# Side-chain replacements in a minibinder against an Xcc1710-like domain

The target is an Xcc1710-like domain-containing protein from Gammaproteobacteria, or possibly one domain of it: MKLNIDSSSARYIINAYETGRITVNNQVYSQSLIVTSDQLINQWEPARVEQIDATHILYLVELNPEIILLGTGKTLQFPHPELISIAMQQGIGFEVMDTGSACRTYNILSAEDRNIAAALIML

The starting minibinder has 64 residues: MSAIERAREKLKEILEKASERVRRRFERSRTFKNLKSLLENEESDIEEVRRYLEYFARLVESLN

Co-folded model of the target and the binder:
């Protein structure tokens, strides 16, 4: 498939998720990653929710999404609320769910042409 | 009063402390809608509900 990375191209699609691996556009990833409509960033540093700090949130804010989806791994884990407020004070929505739910939500919202950043922890 | 009924009362208290701006953001979020779905089912996992409540309570403190 021709996956144009420019702003007018088809978007990244999450094909599958299971604990420890996500398939995006038919390639498999096993480390935390960020997926937007026009970018895949396969080196997002936090491997666990408790490793997320303000710099990680600010990185997501700099992508200028309308909504950040945080996939927290196999189970739901809430990061410190102070971190969430960094994005919300900039008018950016912030949603927390397990990574399976985040993958499904990403596909739905990206199909509606919403400007989202899915930050996905694998484990 | 059931644990879920007590949790509904706790959510009401959290929202009463929140500013109008904060309440509107919560009420439109998927995370908040997930909590409300859990509260509509008396068989919901009360520990999961408690995690949501603690999250929103602390988020009100951070955003107000």
């Amino acid at each position: 498939m021709k996956l144009n990375i420019d702003s007018s191209s088809a978007r990244y699609i999450i094909n599958a998720y299971e604990t420890g691996r996500i398939t995006v556009n038919n390639q498999v990833y096993s480390q935390s990653l960020i997926v937007t409509s026009d970018q895949l960033i396969n080196q997002w540093e936090p491997a666990r929710v408790e490793q997320i700090d303000a710099t990680h949130i600010l990185y997501l804010v700099e992508l200028n999404p309308e909504i950040i989806l945080l996939g927290t791994g196999k189970t739901l884990q809430f990061p410190h609320p102070e971190l969430i407020s960094i994005a919300m004070q900039q008018g950016i929505g912030f949603e927390v769910m397990d990574t399976g739910s985040a993958c499904r939500t990403y596909n739905i919202l990206s199909a509606e042409d919403r400007n989202i950043a899915a930050a996905l922890i694998m484990l | 009063m059931s644990a879920i009924e007590r949790a509904r009362e706790k959510l009401k208290e959290i929202l009463e402390k929140a500013s109008e701006r904060v309440r509107r953001r919560f009420e439109r979020s998927r995370t908040f809608k997930n909590l409300k779905s859990l509260l509509e089912n008396e068989e919901s996992d009360i520990e999961e509900v408690r995690r949501y409540l603690e999250y929103f309570a602390r988020l009100v403190e951070s955003l107000n």

The target's site comprises a loop carrying L76 and F78, a helical stretch from P81 to Q89, and a strand from F94 to M97, with T105 and L109 nearby. The binder lays helix 4 across the loop and helical stretch, while helix 3 meets the strand and helix 2 reaches the target's M88.

All structures and binding outcomes here are computed, not measured. Each candidate is built on and compared with the reference, the best design so far.

## S29H and T31D

With S29H and T31D present, the binder's hold is predicted to loosen. In helix 3, T31 rests against the target's F78 and hydrogen-bonds to E95 and the V96 backbone, while loop residue S29 only grazes E95. The candidate cannot be placed reliably. An aspartate beside E95 may be repelled, though the histidine could also contribute.

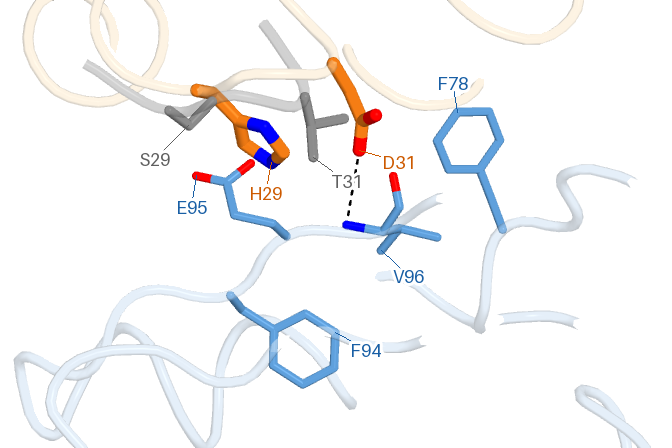
T31D and S29H near target F78, E95 and V96, with old side chains gray, new ones orange and target residues blue. Only one of the repeated predictions is pictured each time, with dashes for its possible hydrogen bonds; the description keeps to bonds found in a majority of the models.

## Y55Q

Adding Y55Q should make binding weaker. The helix 4 tyrosine lies against the target's F78 and I84, and the glutamine version has no dependable pose. A smaller, polar amide is probably a poor substitute for a ring on this hydrophobic patch.

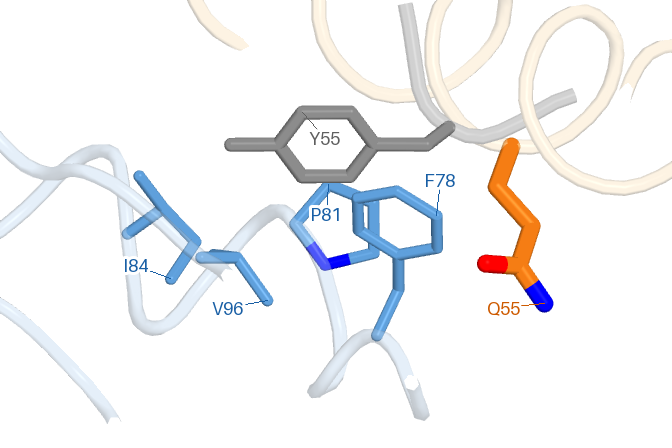
Y55Q laid onto the earlier design's pose, beside target F78, P81 and I84.

## Y52V and R58F

Predicted affinity decreases following Y52V and R58F, both in helix 4. Y52 covers the target's L76 and F78, while R58 leans on P81 and forms a salt bridge with E82. The new arrangement is uncertain. Valine has less reach and phenylalanine has no charge, so either could be responsible.

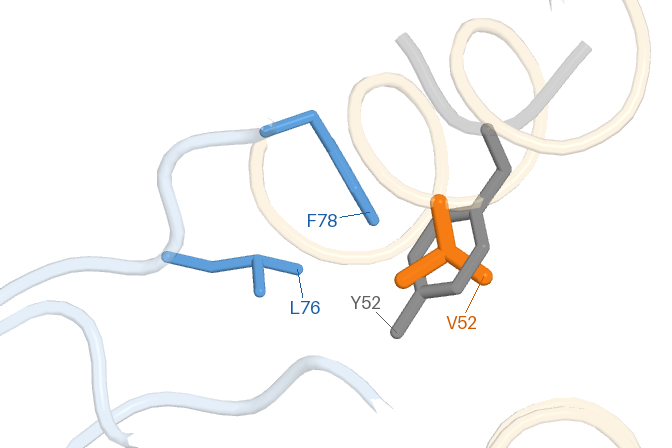
Y52V beside target L76 and F78.

## R25Y

The modelled effect of R25Y is strongly favorable. In helix 2, arginine offers a hydrogen bond to the backbone of the target's M88. Tyrosine instead nestles against I84 and M88 and hydrogen-bonds to the backbone of I92 and F94, so a ring with a polar tip seems well suited to this junction of helix and strand. The binder's R21 also gains contact with M88, while T31 loses its packing against F78. This candidate becomes the reference.

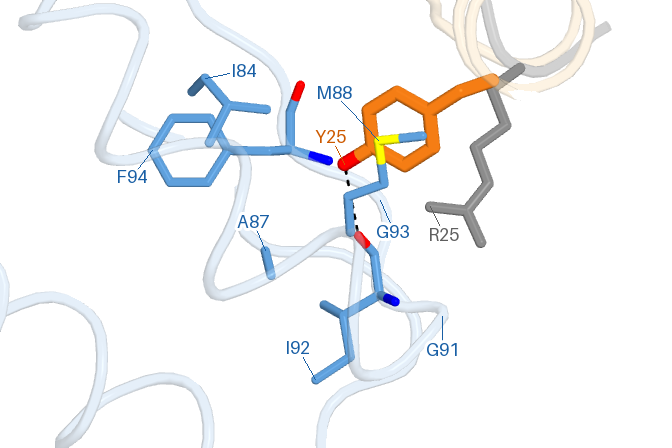
R25Y among target I84, M88, I92 and F94.

## Y52L

With Y52L in place, the binder's grip is expected to loosen greatly. The tyrosine that covers the target's L76 and F78 is gone, and no reliable bound arrangement emerges. Since leucine is also hydrophobic, the position probably needs the reach or flat face of the ring.

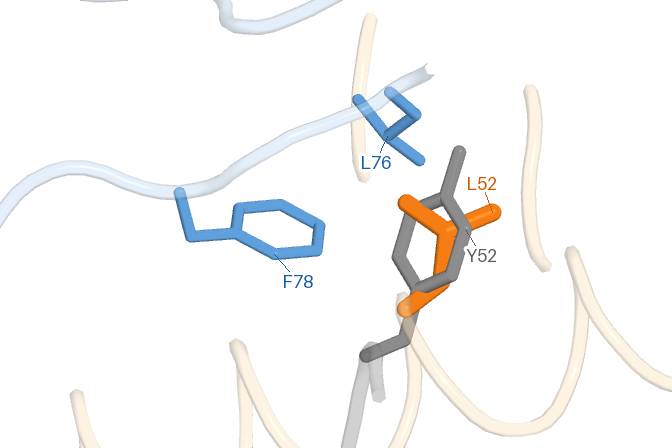
Y52L next to target L76 and F78.

## R30K and Y55F

Introducing R30K and Y55F should make binding much weaker. In helix 3, lysine keeps arginine's backbone hydrogen bond and packing with the target's E95, but loses L109 and no longer sits close to the like-charged R114. F55 retains F78 and I84 and adds P81, and the binder's T31 regains F78. These modest shifts do not explain so large a loss.

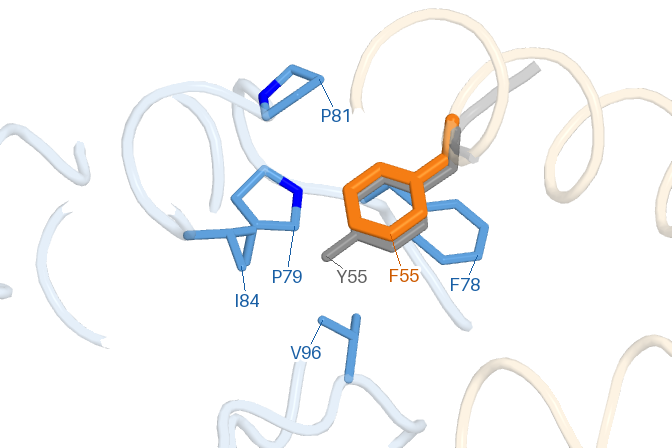
Y55F with target F78, P81 and I84.

## R58T

Computed affinity falls after R58T. In this reference, R58 simply rests on the target's P81, with no salt bridge, and threonine touches P81 too. Losing positive charge near E82 might matter, but the contacts show no cause.

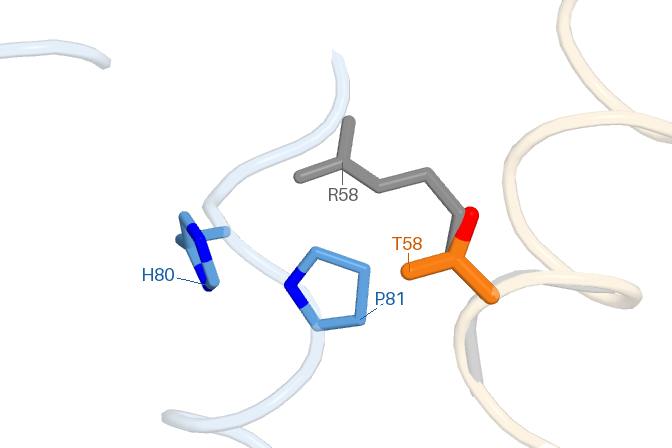
R58T beside target H80 and P81.

## Y25F and Y55L

The predicted effect of Y25F with Y55L is severely detrimental. Phenylalanine lacks the hydroxyl that presumably links Y25 to the target's I92 and F94 backbone, and leucine removes the ring lying against F78 and I84. The candidate has no trustworthy pose, and the two effects cannot be separated.

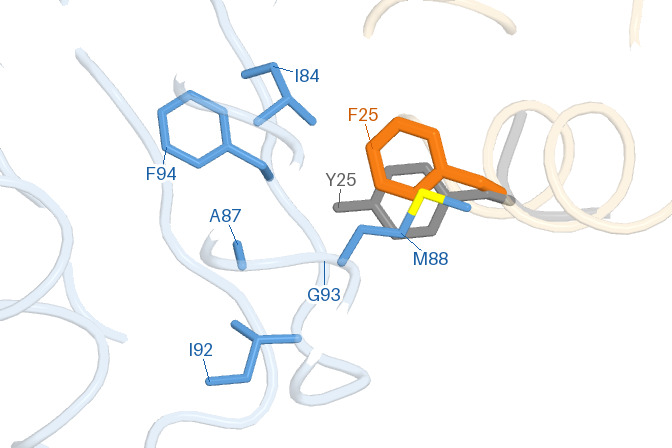
Y25F laid onto the earlier design's pose, near target M88, I92 and F94.

## R30I and R51M

Provided R30I and R51M are both present, the binder's hold is predicted to tighten. I30 keeps the backbone hydrogen bond and packing with the target's E95, gives up L109, and removes a positive charge near R114. In helix 4, M51 touches both L76 and F78, where arginine meets only F78, and the binder's T31 regains F78 as well. Less repulsion and fuller coverage of the loop could each help. Both replacements join Y25 in the reference.

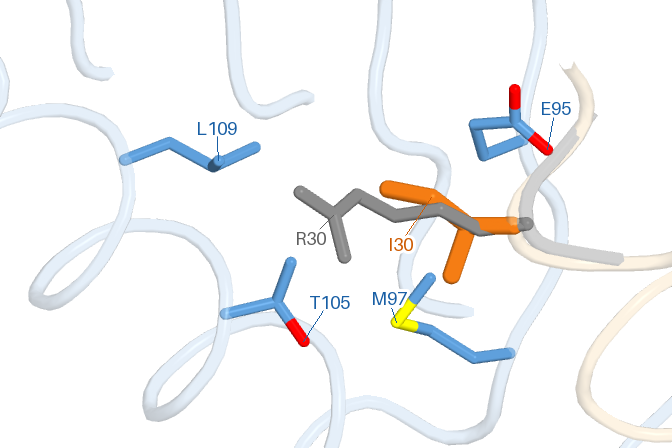
R30I with target E95, M97, T105 and L109.

## Y25D and Y55E

Adding Y25D and Y55E should weaken binding sharply. Here Y25 contacts the target's M88 and hydrogen-bonds to the F94 backbone, while Y55 covers F78 and I84. The acidic version cannot be positioned with confidence, plausibly because carboxylates are costly to bury against nonpolar side chains.

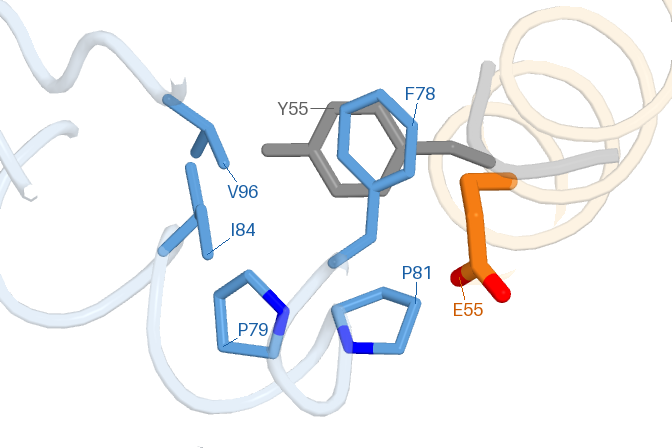
Y55E laid onto the earlier design's pose, near target F78, P81 and I84.

## Y25I and S62I

Modelled affinity increases following Y25I and S62I. I25 loses the hydrogen bond to the target's F94 and only brushes M88. Near the end of helix 4, however, I62 settles against P81 and E82, which serine scarcely reaches. The binder's L59 shifts from I84 to M88, and R21 leaves M88. The contacts suggest position 62 as the source of the gain, though neither replacement is tested alone. Both are carried forward.

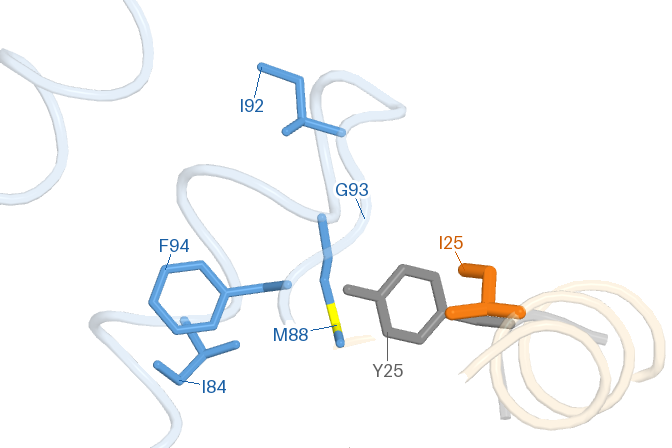
Y25I near target I84, M88 and F94.

## R58T and I62T

The computed effect of R58T with I62T is unfavorable. T58 still touches the target's P81 but loses the salt bridge to E82 that arginine makes in this reference. T62 keeps E82 but loses P81. Threonine seems to supply too little charge at one position and too little nonpolar surface at the other.

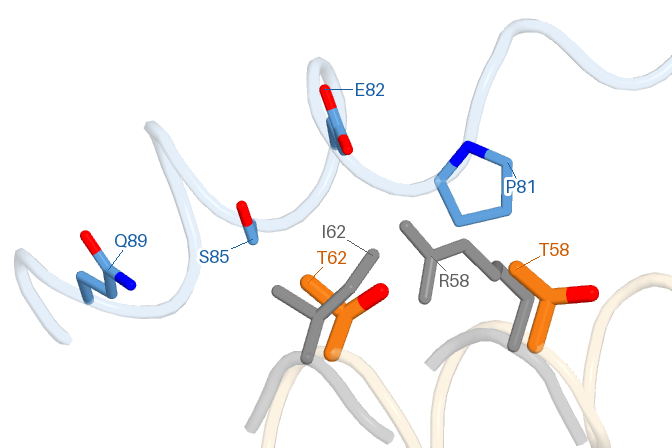
I62T and R58T with target P81, E82 and S85.

## S29A and M51Y

With S29A and M51Y present, the binder's hold is expected to slacken greatly. Alanine removes the hydrogen bond that S29 now makes to the target's E95. Y51 keeps L76 and F78, adding Q77 and a hydrogen bond to the F78 backbone, but the binder's Y55 loses P81. The missing serine hydroxyl may be costly, or the larger ring may disturb the seating of helix 4.

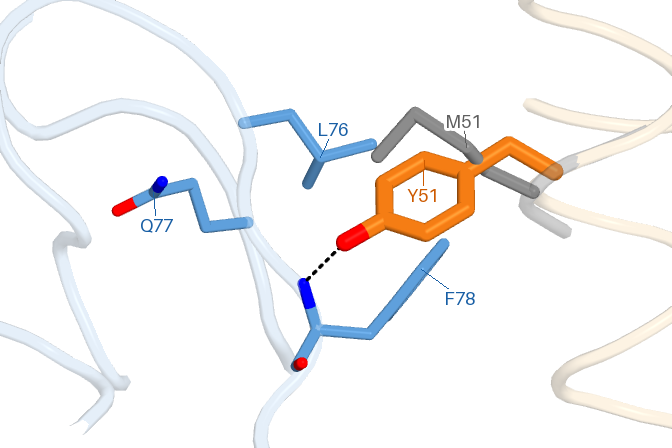
M51Y against target L76, Q77 and F78.

## I30S

Introducing I30S should make binding weaker. The backbone hydrogen bond to the target's E95 survives, and serine trades isoleucine's packing on that residue for another hydrogen bond. Nonpolar bulk appears to be worth more here than a polar contact that must compete with water.

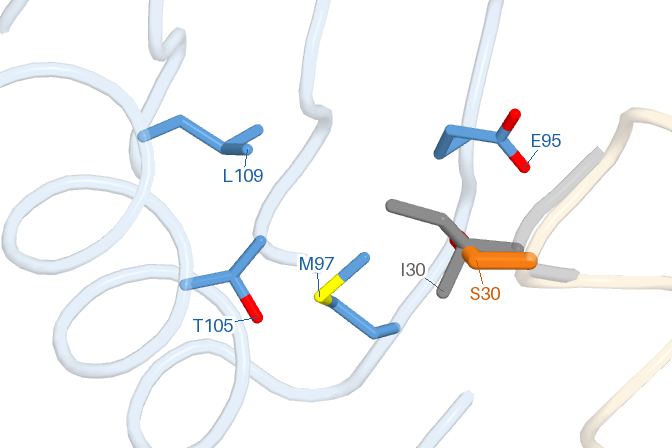
I30S near target E95, M97 and L109.

## I62K and L63N

Predicted affinity drops following I62K and L63N. K62 forms a salt bridge with the target's E82 but leaves P81, and the binder's R58 loses its own bridge to E82. At the tip of helix 4, N63 retains leucine's contacts with S85 and M88 and hydrogen-bonds to S85, but loses Q89. The binder's Y55 also leaves P81, and L59 moves from M88 to I84. The pair apparently sacrifices packing merely to exchange one salt bridge for another.

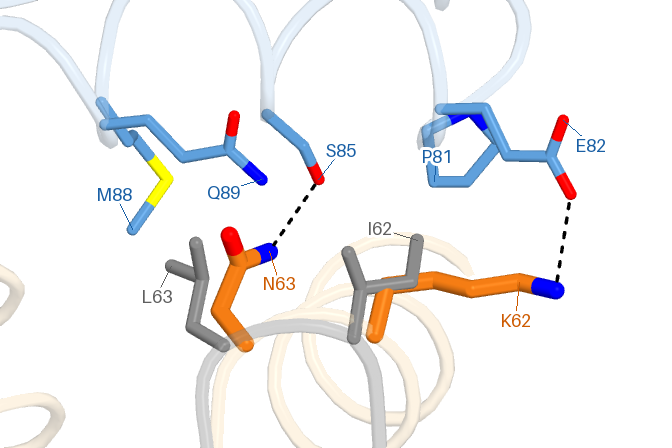
L63N and I62K along target P81, E82, S85, M88 and Q89.

## M51R and R58K

The modelled effect of M51R with R58K is detrimental. R51 touches the target's F78 but not L76, and K58 stays on P81 without bridging to E82. Either loss could matter, and positive charge alone evidently does not secure that salt bridge. The reference is unchanged.

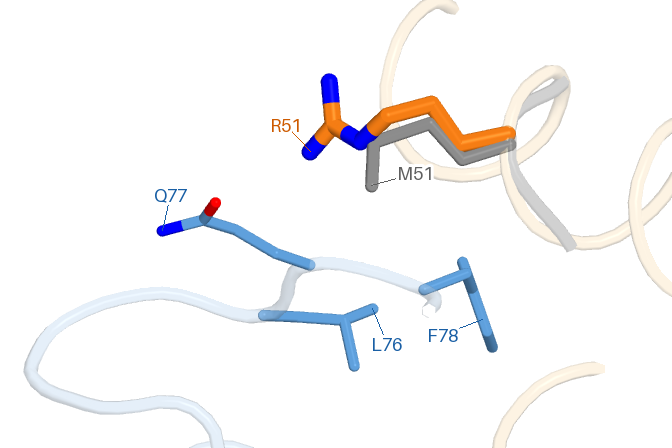
M51R beside target L76, Q77 and F78.

## The best design and what this target favors

The best design carries R25I, R30I, R51M and S62I, and is predicted to bind far better than the start: MSAIERAREKLKEILEKASERVRRIFERSITFKNLKSLLENEESDIEEVRMYLEYFARLVEILN

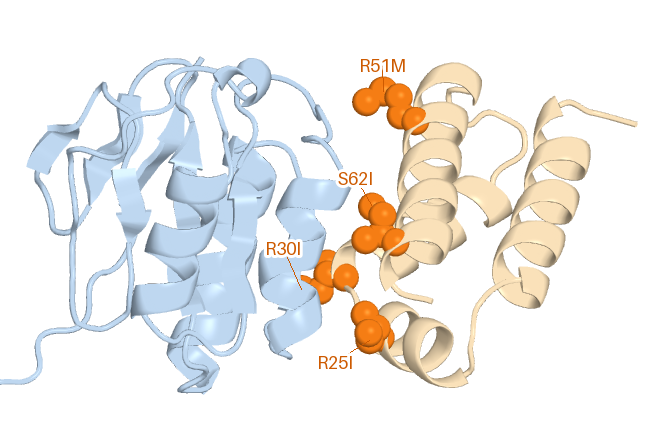
The final complex, with the target pale blue, the binder pale orange and side chains that differ from the start as orange spheres.

The predictions favor a largely hydrophobic face on binder helix 4. Y52 and Y55 cover the target's surface around F78, with M51 extending coverage of L76. Binder L59, I62 and L63 follow the target's helix from P81 to Q89, and arginine is preferred at 58, within reach of E82.

Along the target's strand, the favored arrangement has small hydroxyl side chains at binder positions 29 and 31 hydrogen-bonding to E95, with a nonpolar residue at 30 between them. At binder position 25, tyrosine is much preferred to arginine, although isoleucine serves when paired with I62.

The predictions argue against replacing the tyrosines at 52 and 55, shortening R58, or putting serine at 30. With less certainty, because the evidence comes from paired replacements, they also disfavor acidic residues at 25, 31 and 55 and polar ones at 62 and 63. An added hydrogen bond or salt bridge is not enough to improve predicted binding here when existing packing is lost with it.